# A nanobody against the UPF0102 protein TWT_455

The target, TWT_455 from Tropheryma whipplei: MTHDVSKYALGRIAEDKACDYLSVNGYIVLDRNWYCRFGELDIIARKNGVIVAVEVKGGKRNADYPICNITVKKLSKLTFLLKAWLHENKLNEFCIDLRIDAISVTFIPELQIRHFVGIL

The starting nanobody, a 119-residue VHH: QVQLQESGGGLVQAGGSLRLSCAASGTTFSNSIGGWYRQAPGKQREWVAGINGGGTTNYADFVKGRFTISRDNAKNTVFLQMNSLKPEDTAVYYCNRLYLDGGKLIFPWGKGTQVTVSS

Structure prediction before any mutation:
């Protein structure tokens, strides 16, 4: 299915699959591929009053892309970026619960989606 | 109290265009997040497009440059221009806005507007 898909196209498809997964699981997507001069966020979503930045990792084969290596430095950057996104949208981080999640999406032998909730 | 009203839906031939509007009343938003979602019968509501507080836009891949979201802050309205419509675009389209009111996060939905694309 994704055998001929370029790395860029694979990443876009993985992000679409992650958004579908989030929607089925009660999240409402608020923004995608947001960037500023300090970096970017893949998906920003909301569930139960919590605003979540979701890092998406796509891979071709199910064994190729474990999510287990997100560093404290990466988490700090994502948290900073989510706060920047809040400020751009006139939202106050002191009034809003924030969370960082990760989703891995792999395609072969079959579509597999793993959601890692609260990787802080 | 904020109320959202979608308009501009209807029946259109494949390849045609529609422009959806989402007017907000009850208070004036400036630079709040606006979003368009759609729901076909028997499916989950899915995100279609968003415009953030800074004016940056993004789209679901399945609309592939066919749709354009925009905002007119003076009219307190978010728009979705839908071009090159396909039967697969048939759905009820909903808008929402996200903002703070008195320290509380508010996320109102509109009532929706039906879009039907015939082949």
């Amino acid at each position: 299915m994704t055998h001929d898909v370029s790395k860029y196209a694979l990443g876009r498809i993985a992000e679409d699959k992650a958004c579908d997964y989030l929607s089925v699981n009660g999240y409402i997507v608020l923004d995608r591929n947001w960037y500023c001069r300090f970096g970017e966020l893949d998906i920003i979503a909301r569930k139960n009053g919590v605003i979540v930045a979701v890092e998406v990792k796509g891979g071709k084969r199910n064994a190729d892309y474990p999510i287990c290596n997100i560093t404290v430095k990466k988490l700090s950057k994502l948290t900073f970026l989510l706060k920047a996104w809040l400020h751009e949208n006139k939202l106050n981080e002191f009034c809003i619960d924030l969370r960082i999640d990760a989703i891995s999406v792999t395609f072969i032998p079959e579509l597999q989606i793993r959601h890692f909730v609260g990787i802080l | 109290q904020v109320q959202l009203q979608e308009s501009g839906g209807g029946l259109v031939q494949a390849g045609g265009s529609l422009r959806l509007s989402c007017a907000a009343s009850g208070t004036t938003f400036s630079n709040s997040i606006g979003g368009w979602y759609r729901q076909a019968p028997g499916k989950q509501r899915e995100w279609v497009a968003g415009i953030n507080g800074g004016g940056t836009t993004n789209y679901a891949d399945f609309v592939k440059g066919r749709f354009t979201i925009s905002r007119d802050n003076a009219k307190n309205t978010v728009f979705l221009q839908m071009n090159s419509l396909k039967p697969e675009d048939t759905a009820v389209y909903y808008c929402n806005r996200l903002y703070l009111d008195g320290g509380k996060l508010i996320f109102p939905w509109g009532k929706g507007t039906q879009v039907t694309v015939s082949s």

The site ran along the target's strand residues I28 to R32, extending to R46 and I51 on other strands, the helical residues W85, E88 and N89, and the loop from K90 to I96. The nanobody met it with all three CDRs and framework residues including Y37, W47 and W109. Numbering is sequential along each chain and follows no antibody scheme.

All structures here were computed, and every verdict on binding is a prediction drawn from the modelled interface, not a measurement. Each round was made on, and compared with, the best design so far, called the parent sequence.

## CDR2 and CDR1 along the strand and helix

Round 1 was N58W in CDR2. The binder's N58 lay against the target's R32 and hydrogen-bonded to its backbone. The swap was predicted to weaken binding, and the variant could not be placed reliably on the target. Perhaps an indole was too bulky to take over a small amide's job beside the main chain.

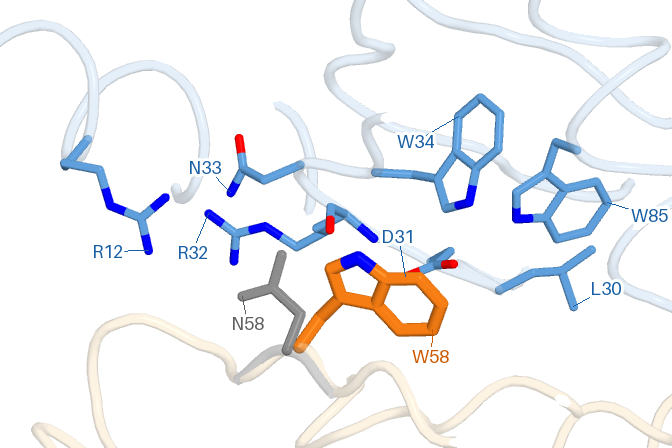
N58W overlaid on the parent's pose near the target's D31, R32 and N33, with the old side chain gray, the new one orange and target residues blue. Dashes in these pictures mark polar contacts in a single prediction; a bond that most other predictions lack is treated as absent in the text.

Round 2 was I33L in CDR1, where the isoleucine rested on the target's W85 and N89. The modelled interaction got much stronger, and L33 entered the parent sequence. Leucine kept both partners and also reached the target's L30. Elsewhere, the binder's L98 picked up L91 while its L105 lost R46. Moving the branch one carbon outward probably let the same volume fit this largely hydrophobic patch better.

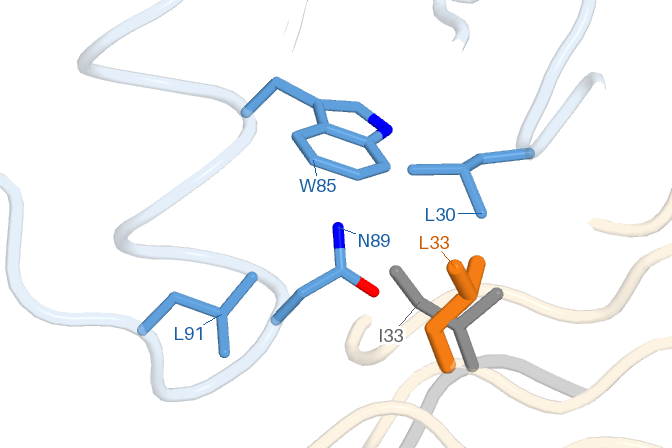
I33L among the target's L30, W85, N89 and L91.

## CDR3 and the surface from I28 to I96

In round 3, L105Q replaced a CDR3 leucine that leaned on the target's I51. This was predicted to destabilize the complex severely, and no dependable pose emerged. A polar amide is likely a poor partner for isoleucine, since it would shed water without gaining hydrogen bonds in return.

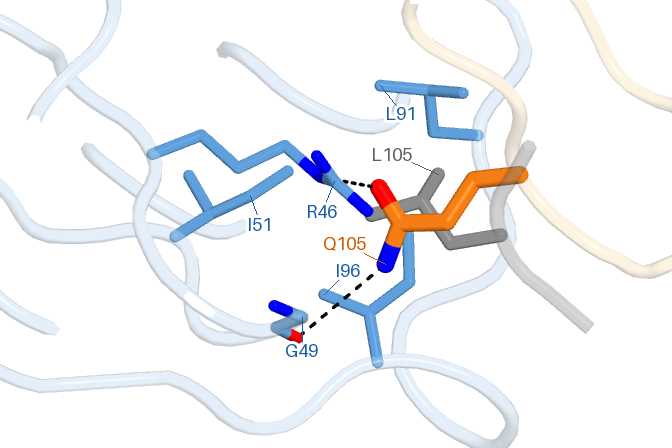
L105Q near the target's R46, I51, L91 and I96.

Round 4, F107V, shrank a CDR3 side chain that covered the target's I28, L30 and R46. Predicted binding was essentially unchanged, and the parent kept F107. Valine still met I28 and R46 but not L30. Meanwhile the binder's N52 hydrogen-bonded to E88, and its L105 gained contact with L91 and a backbone hydrogen bond to R46. Either the ring contributed little or these adjustments offset its loss.

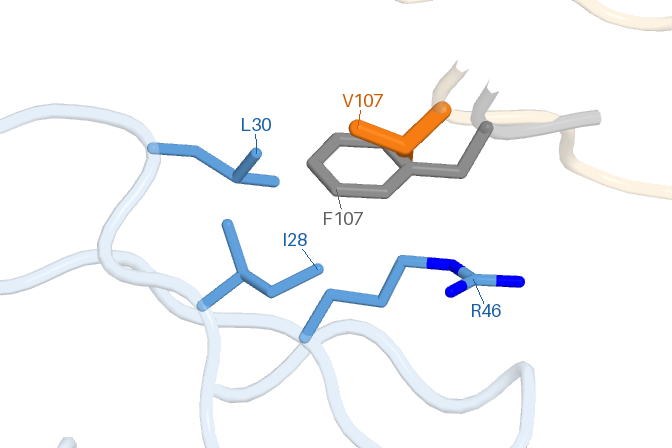
F107V beside the target's I28, L30 and R46.

Round 5 was L100G, removing a CDR3 side chain that sat against the target's L91, N92 and I96. The variant was predicted to bind more weakly. Glycine only grazed L91, and new contacts from the binder's L105 to R46 and L91 apparently did not compensate. Lost hydrophobic burial is the simplest explanation, though a floppier loop may have contributed.

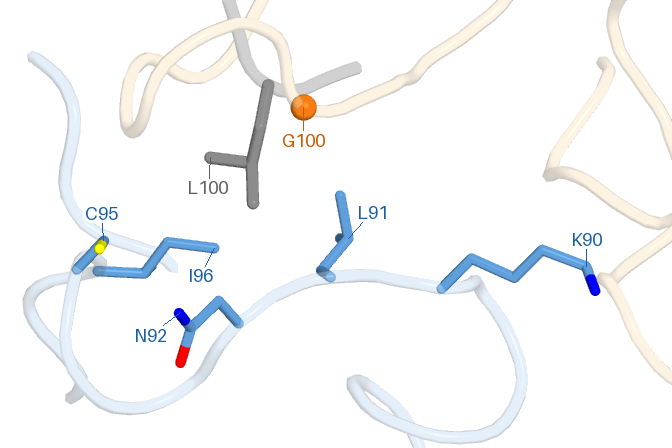
L100G facing the target's loop at L91, N92 and I96.

Round 6 combined G53L, N58D and L98F. In CDR2, the backbone of G53 hydrogen-bonded to the target's N89, and N58 bonded to the backbone of R32. In CDR3, L98 touched the target's L30 and L91. The variant scored far below the parent and had no credible pose. Crowding at 53, a new charge at 58 or a rigid ring at 98 could each have been responsible, and this round could not separate them.

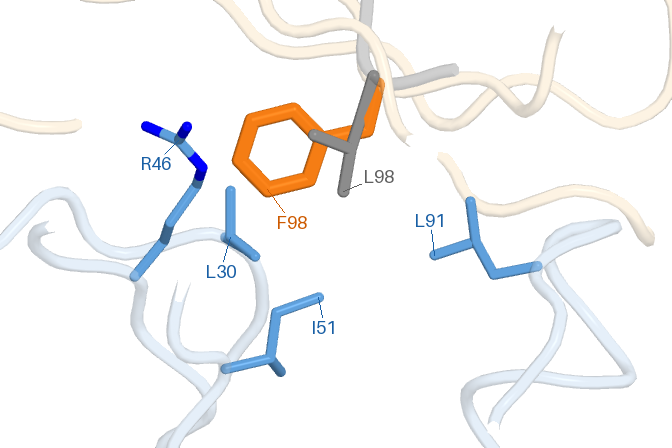
L98F overlaid on the parent's pose, with the target's L30, R46, I51 and L91.

## The charged surface around D31 and R46

Round 7 was N52R in CDR2. In the current parent, N52 only brushed the target's D31, W34, E88 and N89. The swap was predicted to strengthen binding greatly and was carried forward. Arginine lay against D31, W34 and E88, formed a salt bridge with D31 and hydrogen-bonded to the backbone of R32. A long, positive side chain with a flat hydrogen-bonding tip seems well matched to a spot where acids, an aromatic ring and exposed backbone meet.

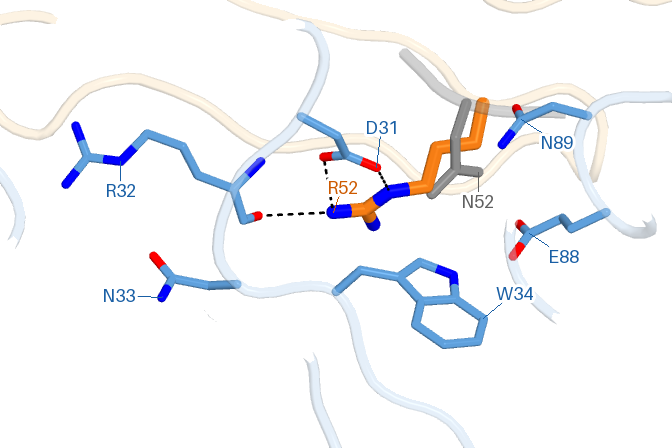
N52R with the target's D31, R32, W34 and E88.

Round 8 brought N58Q, K104T and F107E together. The binder's N58 bonded to the backbone of the target's R32, K104 in CDR3 had no lasting partner, and F107 covered I28, L30 and R46. The set was predicted to stabilize the complex, and all three swaps joined the parent sequence.

Q58 now bonded to the backbone of the target's N33, while T104 likewise found no regular partner. E107 traded the ring's packing for a salt bridge with R46, and the binder's L105 regained contact with that arginine. The new charge pair is an attractive explanation, but none of the swaps was tested alone, so the credit belongs to the set.

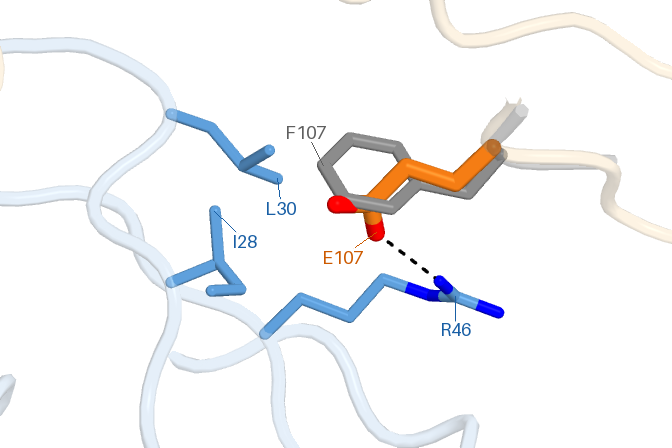
F107E near the target's I28, L30 and R46.

Round 9 was R52K. The binder's R52 touched the target's D31, W34 and E88, with its salt bridge to D31 and its hydrogen bond to the R32 backbone. The modelled interaction got much weaker. Lysine kept the salt bridge and touched D31, E88 and N89, and the binder's W47 gained L30, but W34 and the backbone bond were lost. Positive charge alone thus seemed insufficient, pointing to the shape and hydrogen bonding of the guanidinium group.

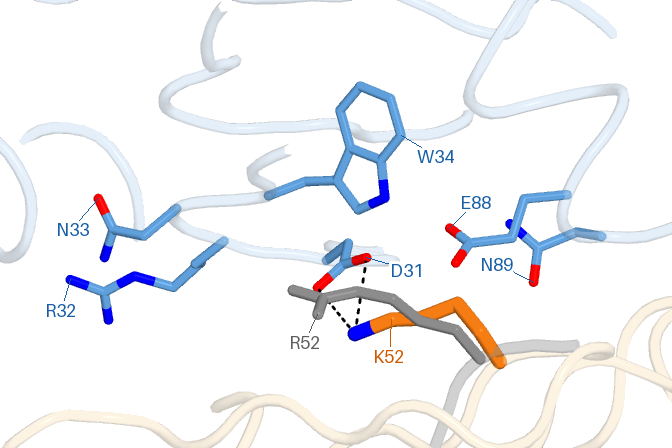
R52K near the target's D31, W34, E88 and N89.

Round 10, R52N, put the original asparagine in place of the arginine spanning the target's D31, W34 and E88. The revertant was predicted to bind far more weakly, retaining just a hydrogen bond to E88 from this position. Asparagine was presumably too short to span the site and had no charge to offer D31. This mirrored round 7 in a different background.

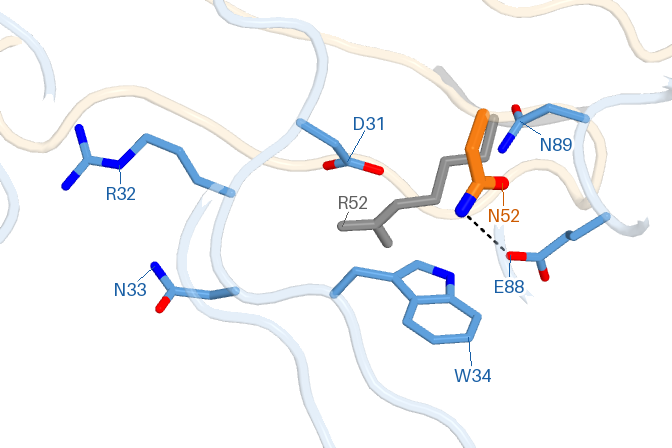
R52N with the target's D31, W34 and E88.

In round 11, R52M exchanged the salt-bridge partner of the target's D31 for a long, neutral side chain. The swap was predicted to destabilize the complex sharply, and the model could not settle on a pose. Length without charge or hydrogen-bond donors probably left the target's acids unsatisfied.

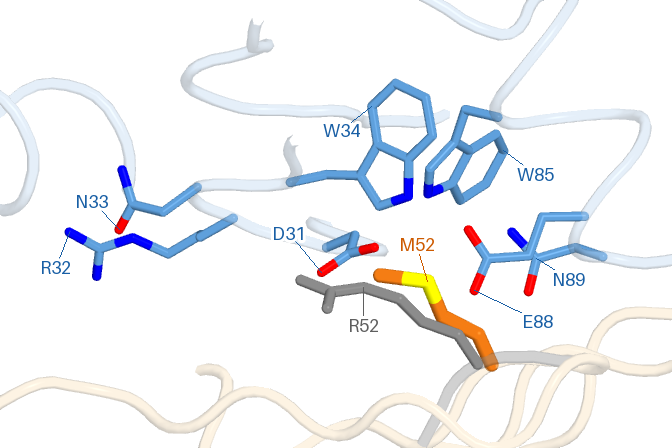
R52M overlaid on the parent's pose near the target's D31, W34 and E88.

Round 12, R52V, placed a short, branched side chain where arginine had reached the target's D31, R32, W34 and E88. It scored well below the parent, by a wide margin, again with no trustworthy pose. Valine likely lacked both the reach and the polarity, and R52 stayed.

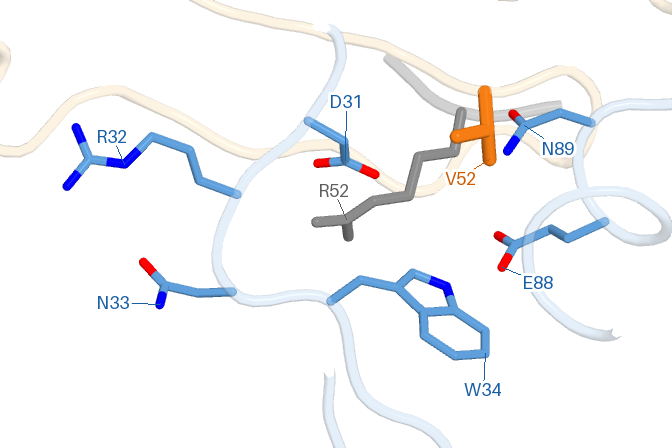
R52V overlaid on the parent's pose near the target's D31, R32, W34 and E88.

## The base of CDR3 and the neighbouring loops

Round 13 was N96F at the base of CDR3, where the asparagine made only glancing contact with the target's I28. The variant was predicted to bind more weakly. Phenylalanine did settle against the target's L30, so the contacts do not explain the loss.

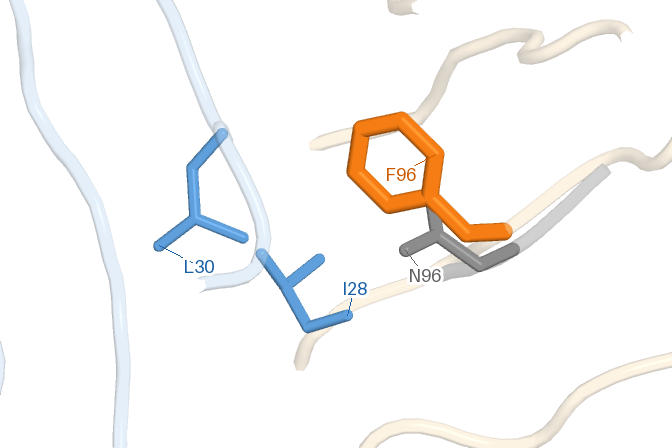
N96F beside the target's I28 and L30.

Round 14 was N31R in CDR1, where the asparagine lay against the target's K90. The modelled interaction was about as strong as before, and the parent kept N31. Arginine touched the same lysine and gained no salt bridge, suggesting a tolerant position at the rim.

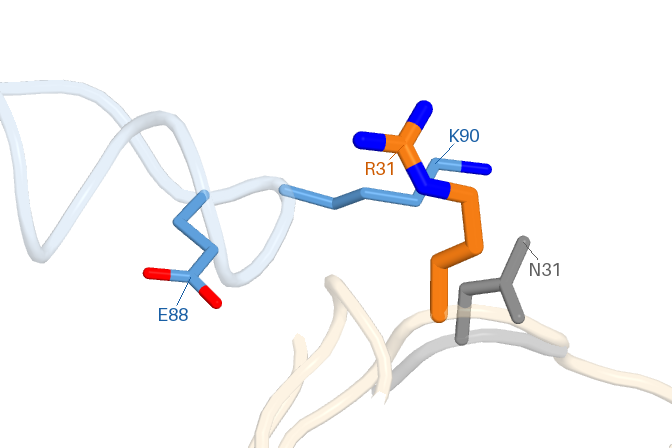
N31R near the target's E88 and K90.

Round 15 was L98Y, replacing the CDR3 leucine that touched the target's L30 and L91. This was predicted to weaken binding drastically. Tyrosine kept L30 but not L91. The binder's L33 also lost L30 and its W47 lost D31, although Q58 gained a hydrogen bond to the R32 backbone. The larger ring may have disturbed the hydrophobic cluster around L30. That would fit round 6, although L98F was not tested alone.

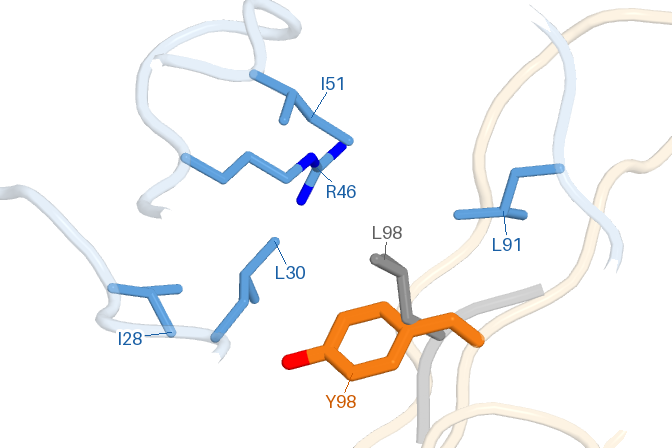
L98Y among the target's I28, L30, I51 and L91.

Round 16 combined L33Y, R52F and L98Y. The binder's L33 sat on the target's L30, W85 and N89, R52 engaged D31, R32, W34 and E88, and L98 met L30 and L91. The variant scored far below the parent and gave no reliable pose. L98Y had already fared badly alone, as had every single replacement of R52, but the share of each swap here remained unknown.

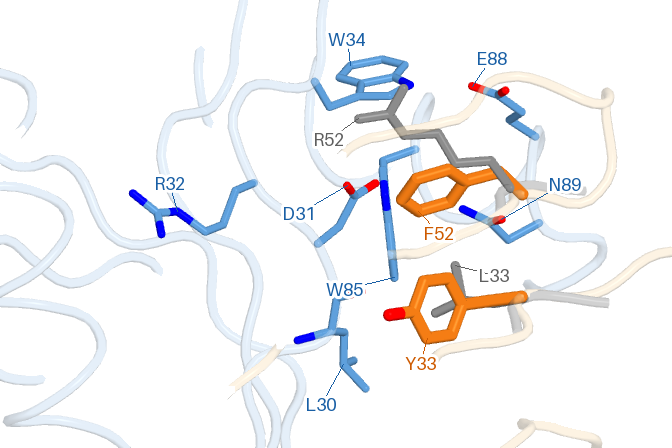
R52F and L33Y overlaid on the parent's pose, with the target's L30, D31, W34, W85 and E88.

## The resulting complex

The best design overall was the parent sequence from round 8: QVQLQESGGGLVQAGGSLRLSCAASGTTFSNSLGGWYRQAPGKQREWVAGIRGGGTTQYADFVKGRFTISRDNAKNTVFLQMNSLKPEDTAVYYCNRLYLDGGTLIEPWGKGTQVTVSS

It carried I33L, N52R, N58Q, K104T and F107E, and was predicted to bind far more tightly than the starting nanobody, with a confidently modelled interface.

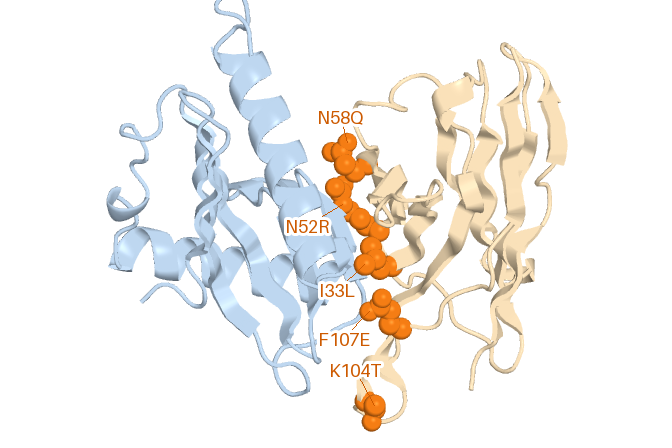
The whole final complex, with the target pale blue, the binder pale orange and the side chains that differ from the start as orange spheres.

## What this target wants from a binder

The predictions favor arginine at binder position 52, paired with the target's D31 and reaching W34, E88 and the R32 backbone. They also favor leucines across the hydrophobic surface: L33 on the target's L30 and W85, L98 on L30 and L91, L100 on L91 and I96, and L105 on I51 and its neighbours.

An amide at 58 near the target's backbone and glutamate at 107 opposite R46 suit the models, though Q58 and E107 were supported only as a set with T104. Positions 31 and 107 appeared tolerant. The framework's Y37, W47 and W109 lay along the target's I28 to R32 strand but were never varied. Also untested were the like-charge approaches of the binder's E46, D61 and K64 to the target's D20, D16 and R12 respectively, and the salt bridge from D61 to R12.

The predictions argue against large aromatics at 58, 96 and 98, a polar amide at 105, stripping the side chain from 100, and replacing R52, even with lysine.